The target is the flagellar protein FliT from Piscirickettsiaceae, or possibly one domain of it: MPSLALTKITLLSESKNLLTAIESESWQEYVALNSMFQQHLSEAIEEYKHALDDTLKELARDNDQIQELVKCKQQSLLEESKADFKRLKQLKAYVTPAE

Its binding site lies almost entirely on helices and mixes hydrophobic patches with polar and charged side chains.

The starting design is a 94-residue minibinder with three helices: MSKKEEREERLKKYAELFEEAKEVFEGEAAEEFIELLKDRLEIVKKFDKVQDDPDVSLKEQNEAVQDFLEDIKDWSKKYKKVLKELIEEIKEEA

Structure prediction before any mutation:
């Protein structure tokens, strides 16, 4: 059974690896890391309970950063679509001029 | 502007593109393109619903991220293909 100190280090390291995977857009790596992280987190909470409260706050901050990166991805997809629409409309106007 | 309001504003912009596509484009490839824009809108709504729920656990949030990334990866592959088809369909109108 890992110590409290080792448990905190492991969870914080795995959380940072999740963030890195999102930054790299490595969804397969994110899936594998998240499965392992969730198992370790569940076991740690059951064993150590309130002793993890400060660690849980740090994990929540990492999750906030992950959510910000998803927001950035959504905005990027929107901007790409706007550019595509402009191109498609210009093409349509070229091939089928008014009148 | 709150984070919820930002998500709602972005979702509105996705919906506007979907509605605009229905008005501007016609044809078989255009119908596929329009359906993909609808699919993306639903992917974003699904993710935002988790974000708007104050009772969501860290596990549920991480699972929503995982689902979003996988859905968008799959969507992006189809979008690139259908966009090329739509371009060719528009060219054939000439």

All structures and effects described here come from a computational model and remain unverified predictions. Each step makes one or more substitutions in the incumbent, the best design so far.

Q: What is your best estimate: do F33Y, R40E, F47Y and E63Q together strengthen, weaken or preserve binding?

A: They strengthen it, by this estimate. Both tyrosines keep the phenylalanines' partners, Y33 against target F85 and L88, and Y47 against target V70. Binder E40 retains a hydrogen bond to target S81 and adds packing against L77, while binder Q63 stays peripheral. An acid may suit this lysine-rich target helix better than arginine, but no substitution can be credited alone. All four are carried forward.

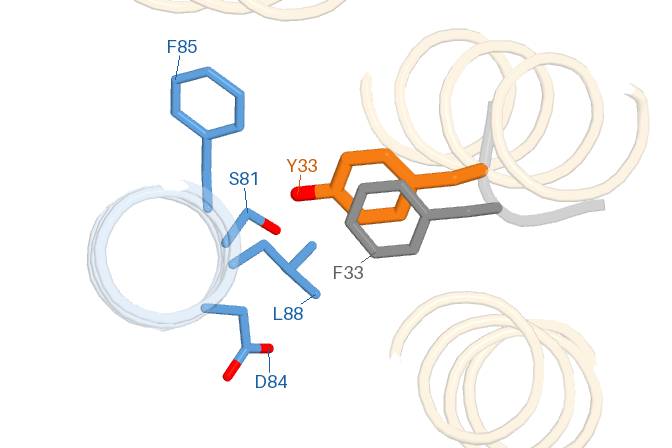
F33Y, with the old side chain gray, the new one orange, and target S81, D84, F85 and L88 blue. Only one of the repeated predictions is pictured each time, with dashes for its possible hydrogen bonds; the text goes by what most predictions agree on, which may be fewer bonds.

Q: What is your verdict on L17H, D48Q, Q61S and L69H: a help, a hindrance or neither?

A: Neither, as modelled. Binder H17 trades target S81 and F85 for K82, and binder H69 keeps target W27 but loses Y30. New hydrogen bonds from binder S61 to target N63 and Q67 may compensate, while binder Q48 preserves the bond to target Q74. The incumbent stays.

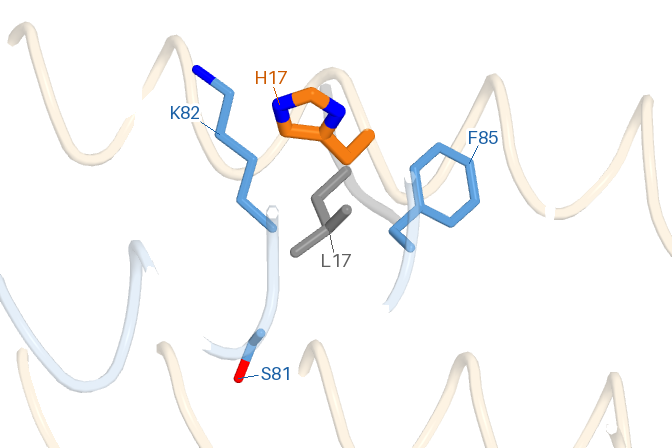
L17H beside target S81, K82 and F85.

Q: What is the expected affinity change for L58A, K59R, K73F and A94R?

A: A decrease. Alanine at binder 58 gives up packing against target L59 and N63, and arginine at binder 59 loses the hydrogen bonds to target Q38 and S42. Binder positions 73 and 94 change little in contact, so the losses at 58 and 59 are the likelier cause. The set is dropped.

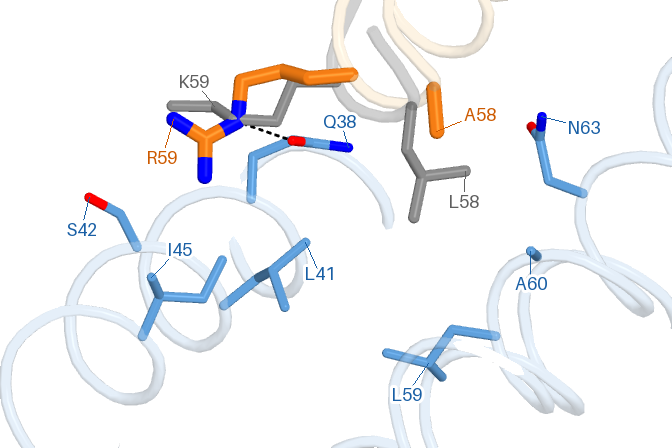
K59R and L58A with target Q38, S42, L59 and N63.

Q: Would you estimate that F25S strengthens, weakens or preserves binding?

A: Preserves it, by this estimate. The binder's loop loses a ring that rests on target F85, L88 and K92, but the backbone of binder V24 gains a hydrogen bond to that lysine, perhaps offsetting the loss. The incumbent keeps F25.

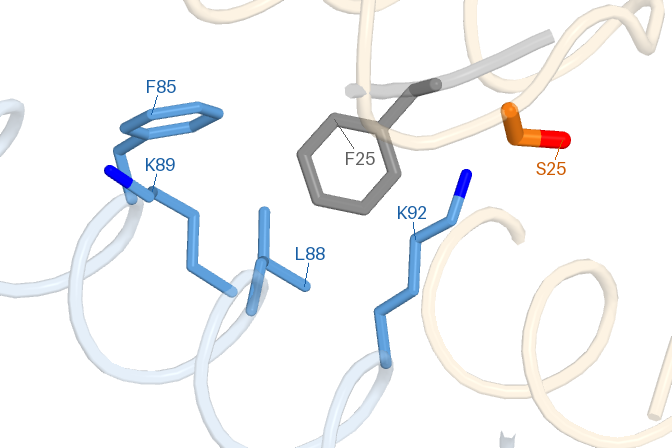
F25S near target F85, L88 and K92.

Q: Are Y14L, L37S, E40H and Q63N a help, a hindrance or neither?

A: Neither, the prediction says. Binder L14 still meets target L78, and binder 37 is marginal to begin with. Binder H40 stays against target L77 but loses the hydrogen bond to S81, while binder N63 gains one to target N34, possibly an even trade. None is retained.

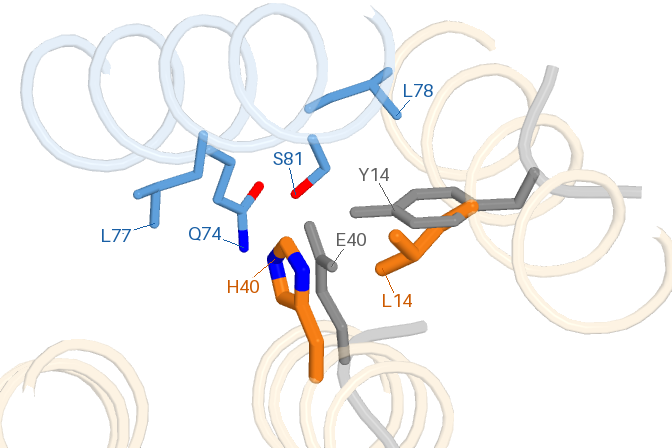
E40H and Y14L with target Q74, L77, L78 and S81.

Q: What affinity change is expected for A94K?

A: None to speak of. The binder's last residue loses its contact with target V95, which suggests that this terminal packing contributes little. The incumbent stands.

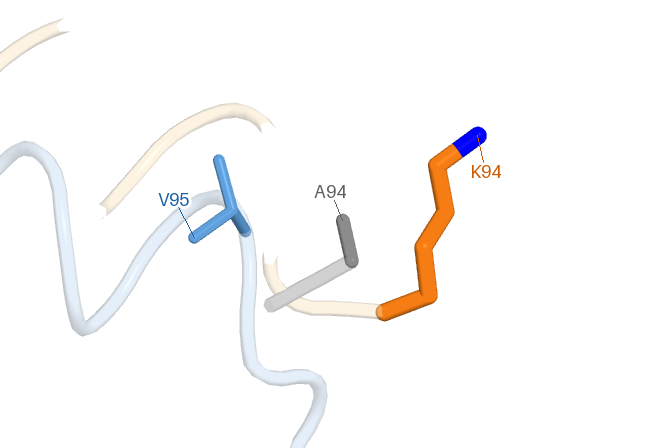
A94K beside target V95.

Q: Does V24T strengthen, weaken or preserve binding?

A: It is predicted to preserve it. The binder's valine lies against target F85 and K89, whereas the similarly sized but more polar threonine only grazes them. That packing appears dispensable, and the incumbent is unchanged.

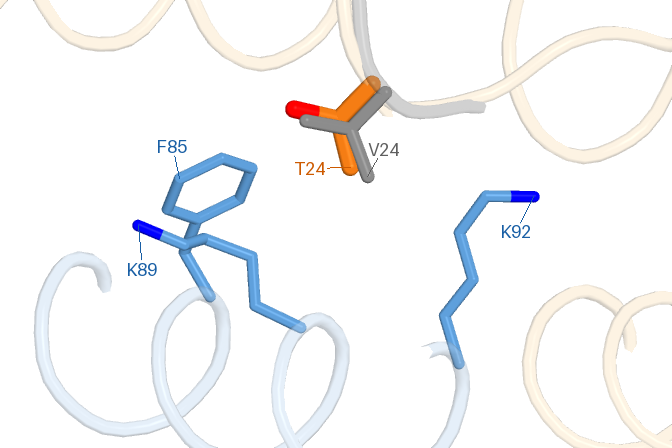
V24T near target F85, K89 and K92.

Q: Could you give me your verdict on Q63R: help, hindrance or neither?

A: Neither, really, as computed. Glutamine and arginine alike just brush target N34 and Q38, so the added charge probably has little to act on. The binder keeps Q63.

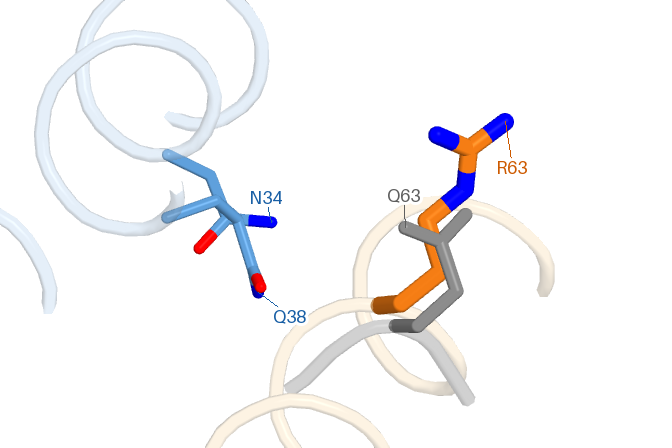
Q63R with target N34 and Q38.

Q: What is the expected affinity change for the E93N variant?

A: Essentially none. The salt bridge to target K92 disappears, while the backbone of binder V24 picks up a hydrogen bond to the same residue. Exposed salt bridges often add little because water competes for both charges, which may apply here. E93 remains in the incumbent.

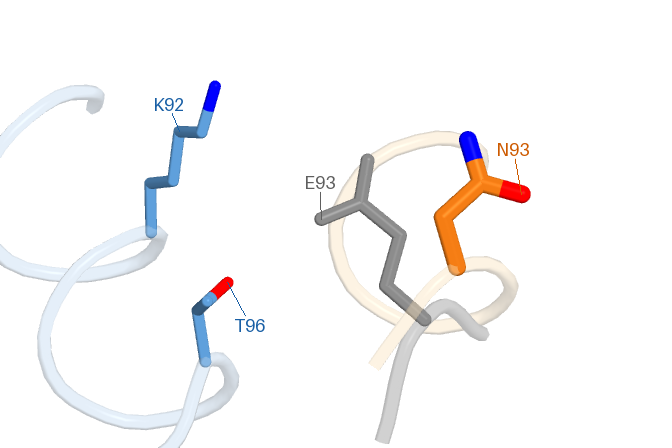
E93N beside target K92 and T96.

Q: By your best estimate, do V44K, V65R, F68A and L69V strengthen, weaken or preserve binding?

A: They preserve it, by this estimate. Removing the ring at binder 68 forfeits target V70, K73 and Q74. However, binder R65 keeps the valine's packing and adds hydrogen bonds to target Y30 and N63, while binder K44 and V69 extend to target L78 and V31, respectively. Gains may balance losses, and the incumbent holds.

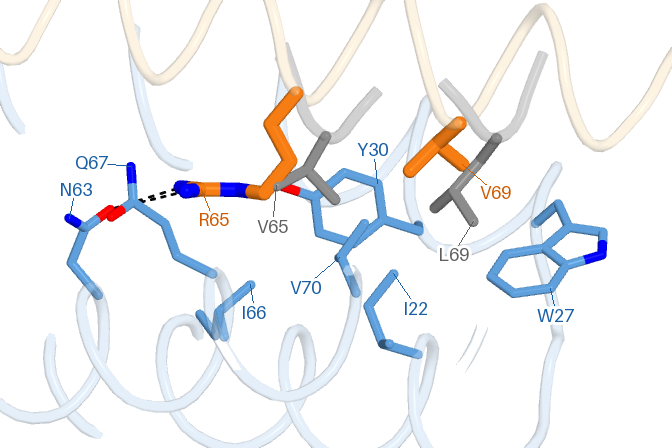
V65R and L69V among target W27, Y30, N63, I66 and V70.

Q: Do K3H, V24Y, F25I and I90M help binding, hinder it or neither?

A: Neither, in the model. Binder H3 forms a hydrogen bond to target K71, binder Y24 adds bonds to target K89 and K92, and binder M90 keeps its neighbours and reaches target L88. Binder I25, though, lets go of target L88 and K92. The set is not adopted.

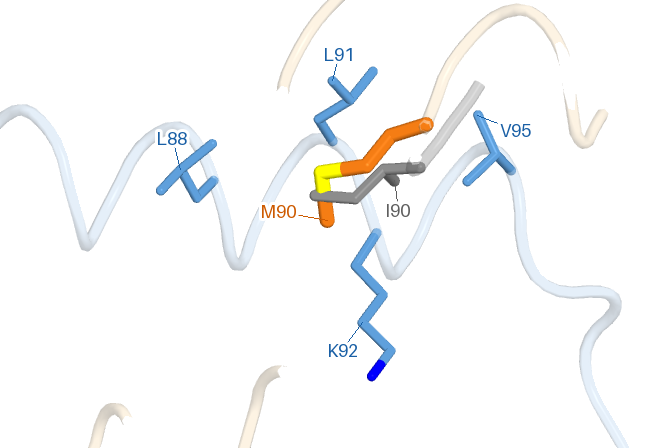
I90M with target L88, L91, K92 and V95.

Q: How is affinity expected to change with L58I, K59L, L69E and L86A?

A: Hardly at all. Binder I58 remains against target L59, and the binder's new leucine at 59 replaces hydrogen bonding with packing along target Q38, L41 and S42. Binder E69 loses target Y30, while binder A86 still reaches target L88. Hydrophobic contact seems an adequate replacement at binder 59, but the incumbent stays.

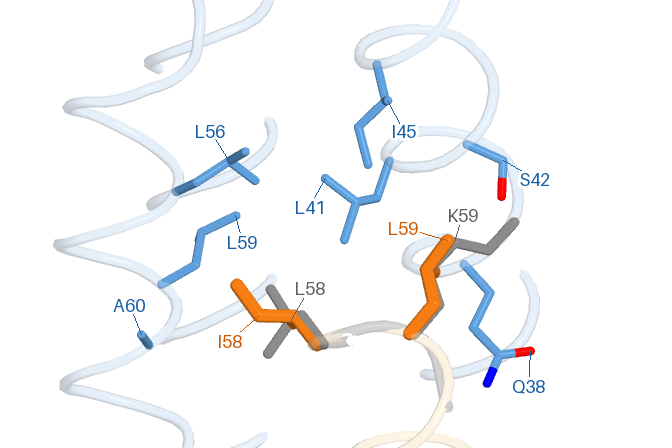
L58I and K59L with target Q38, L41, S42, L59 and A60.

Q: Would E20M, E40Q, L58T and E70D strengthen, weaken or preserve binding?

A: Weaken it, by this estimate. Binder M20 cannot form the salt bridge to target K89, and binder Q40, T58 and D70 lose packing against target L77, L59 and V31, respectively. As in step 3, a smaller, less hydrophobic residue at 58 accompanies a decline, though neither step isolates it. All are discarded.

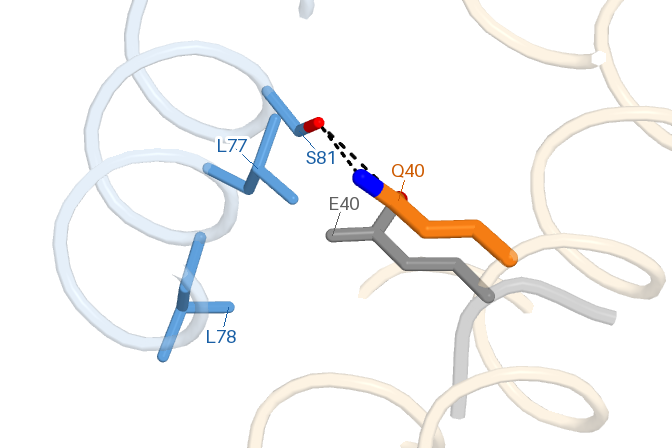
E40Q beside target L77, L78 and S81.

Q: What is your verdict on N62F: a help, a hindrance or neither?

A: A help, according to the prediction. The binder's asparagine makes a hydrogen bond to target N63. Phenylalanine gives that up and settles among target L18, F37, L59, N63 and I66, keeping the backbone bond to target Y30. The ring probably fills a largely hydrophobic pocket that a small amide leaves underused. This variant becomes the incumbent.

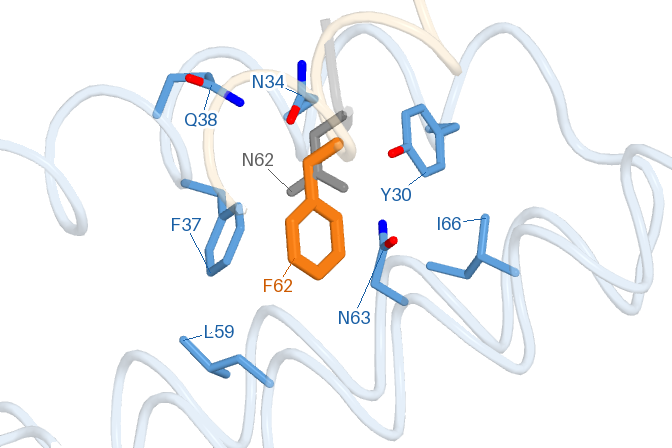
N62F among target Y30, F37, L59, N63 and I66.

Q: What is the expected affinity change for F25W?

A: A decrease. Tryptophan meets target F85, L88 and K92 just as phenylalanine does, so local contacts do not explain the result. Elsewhere, binder F62 loses target L59. Since smaller residues at 25 are tolerated in steps 4 and 11, excess bulk is a possible cause. The binder keeps F25.

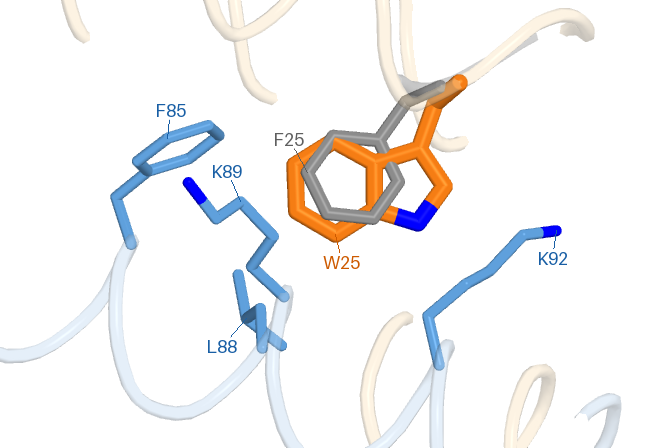
F25W near target F85, L88, K89 and K92.

Q: Could you estimate whether V24F, K73P, L83K and I90A strengthen, weaken or preserve binding?

A: They weaken it greatly, by this estimate. Proline falls within the binder's third helix, which it may distort. Binder K83 gains a salt bridge to target D84 but loses L88 and sits near the like charge of target R87. Binder A90 loses target K92, which binder F24 gains. The blame cannot be apportioned, and none is kept.

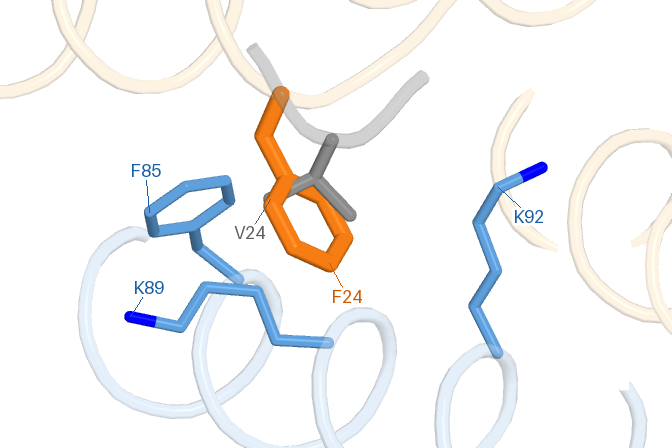
V24F beside target F85, K89 and K92.

Q: Is I90E a help, a hindrance or neither?

A: A hindrance, as modelled. Isoleucine rests against target L91 and K92, whereas glutamate keeps only L91, and binder E93 loses its salt bridge to target K92. Losing that bridge is tolerated in step 9, so placing a charge where hydrophobic packing is favored is the likelier cost. The incumbent retains I90.

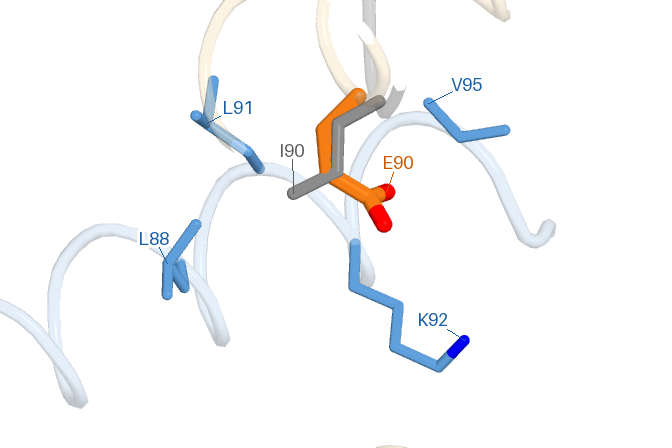
I90E with target L88, L91, K92 and V95.

Q: What affinity change is expected for L83F?

A: None to speak of. The ring keeps the leucine's contacts with target D84 and L88 and adds R87, while binder I87 loses target L88. Either hydrophobic side chain seems to fit, and the incumbent stays.

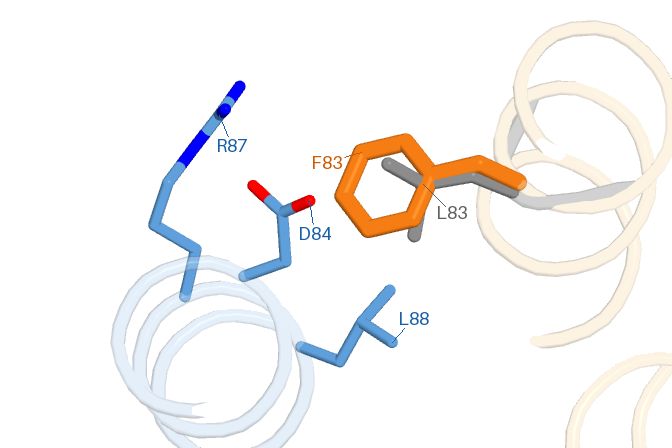
L83F beside target D84, R87 and L88.

The best design overall comes from step 14 and carries F33Y, R40E, F47Y, N62F and E63Q. It has a confidently modelled interface and is predicted to bind better than the start.

Its sequence is: MSKKEEREERLKKYAELFEEAKEVFEGEAAEEYIELLKDELEIVKKYDKVQDDPDVSLKEQFQAVQDFLEDIKDWSKKYKKVLKELIEEIKEEA

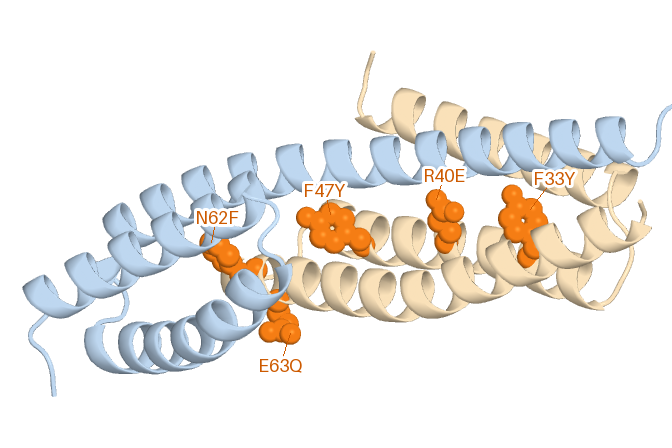
The final complex, with the target pale blue, the binder pale orange, and side chains that differ from the start as orange spheres.

The predictions favor a binder whose third helix carries much of the interface. The clearest preference is for phenylalanine at binder 62, among target L18, F37, L59 and I66. Sizeable hydrophobic residues also appear favored at binder 90, against target L91 and K92, and less certainly at binder 58, against target L59. On the second helix, binder E40 combines packing with a hydrogen bond to target S81, though its benefit is seen only together with binder Y33, Y47 and Q63.

Binder positions 24, 63, 93 and 94 each accept a polar or charged replacement, position 25 accepts serine, and position 83 takes leucine or phenylalanine. The predictions argue against tryptophan at 25 and glutamate at 90. On the weaker evidence of grouped substitutions, they also discourage small residues at 58 and 90, lysine at 83 and proline within the third helix.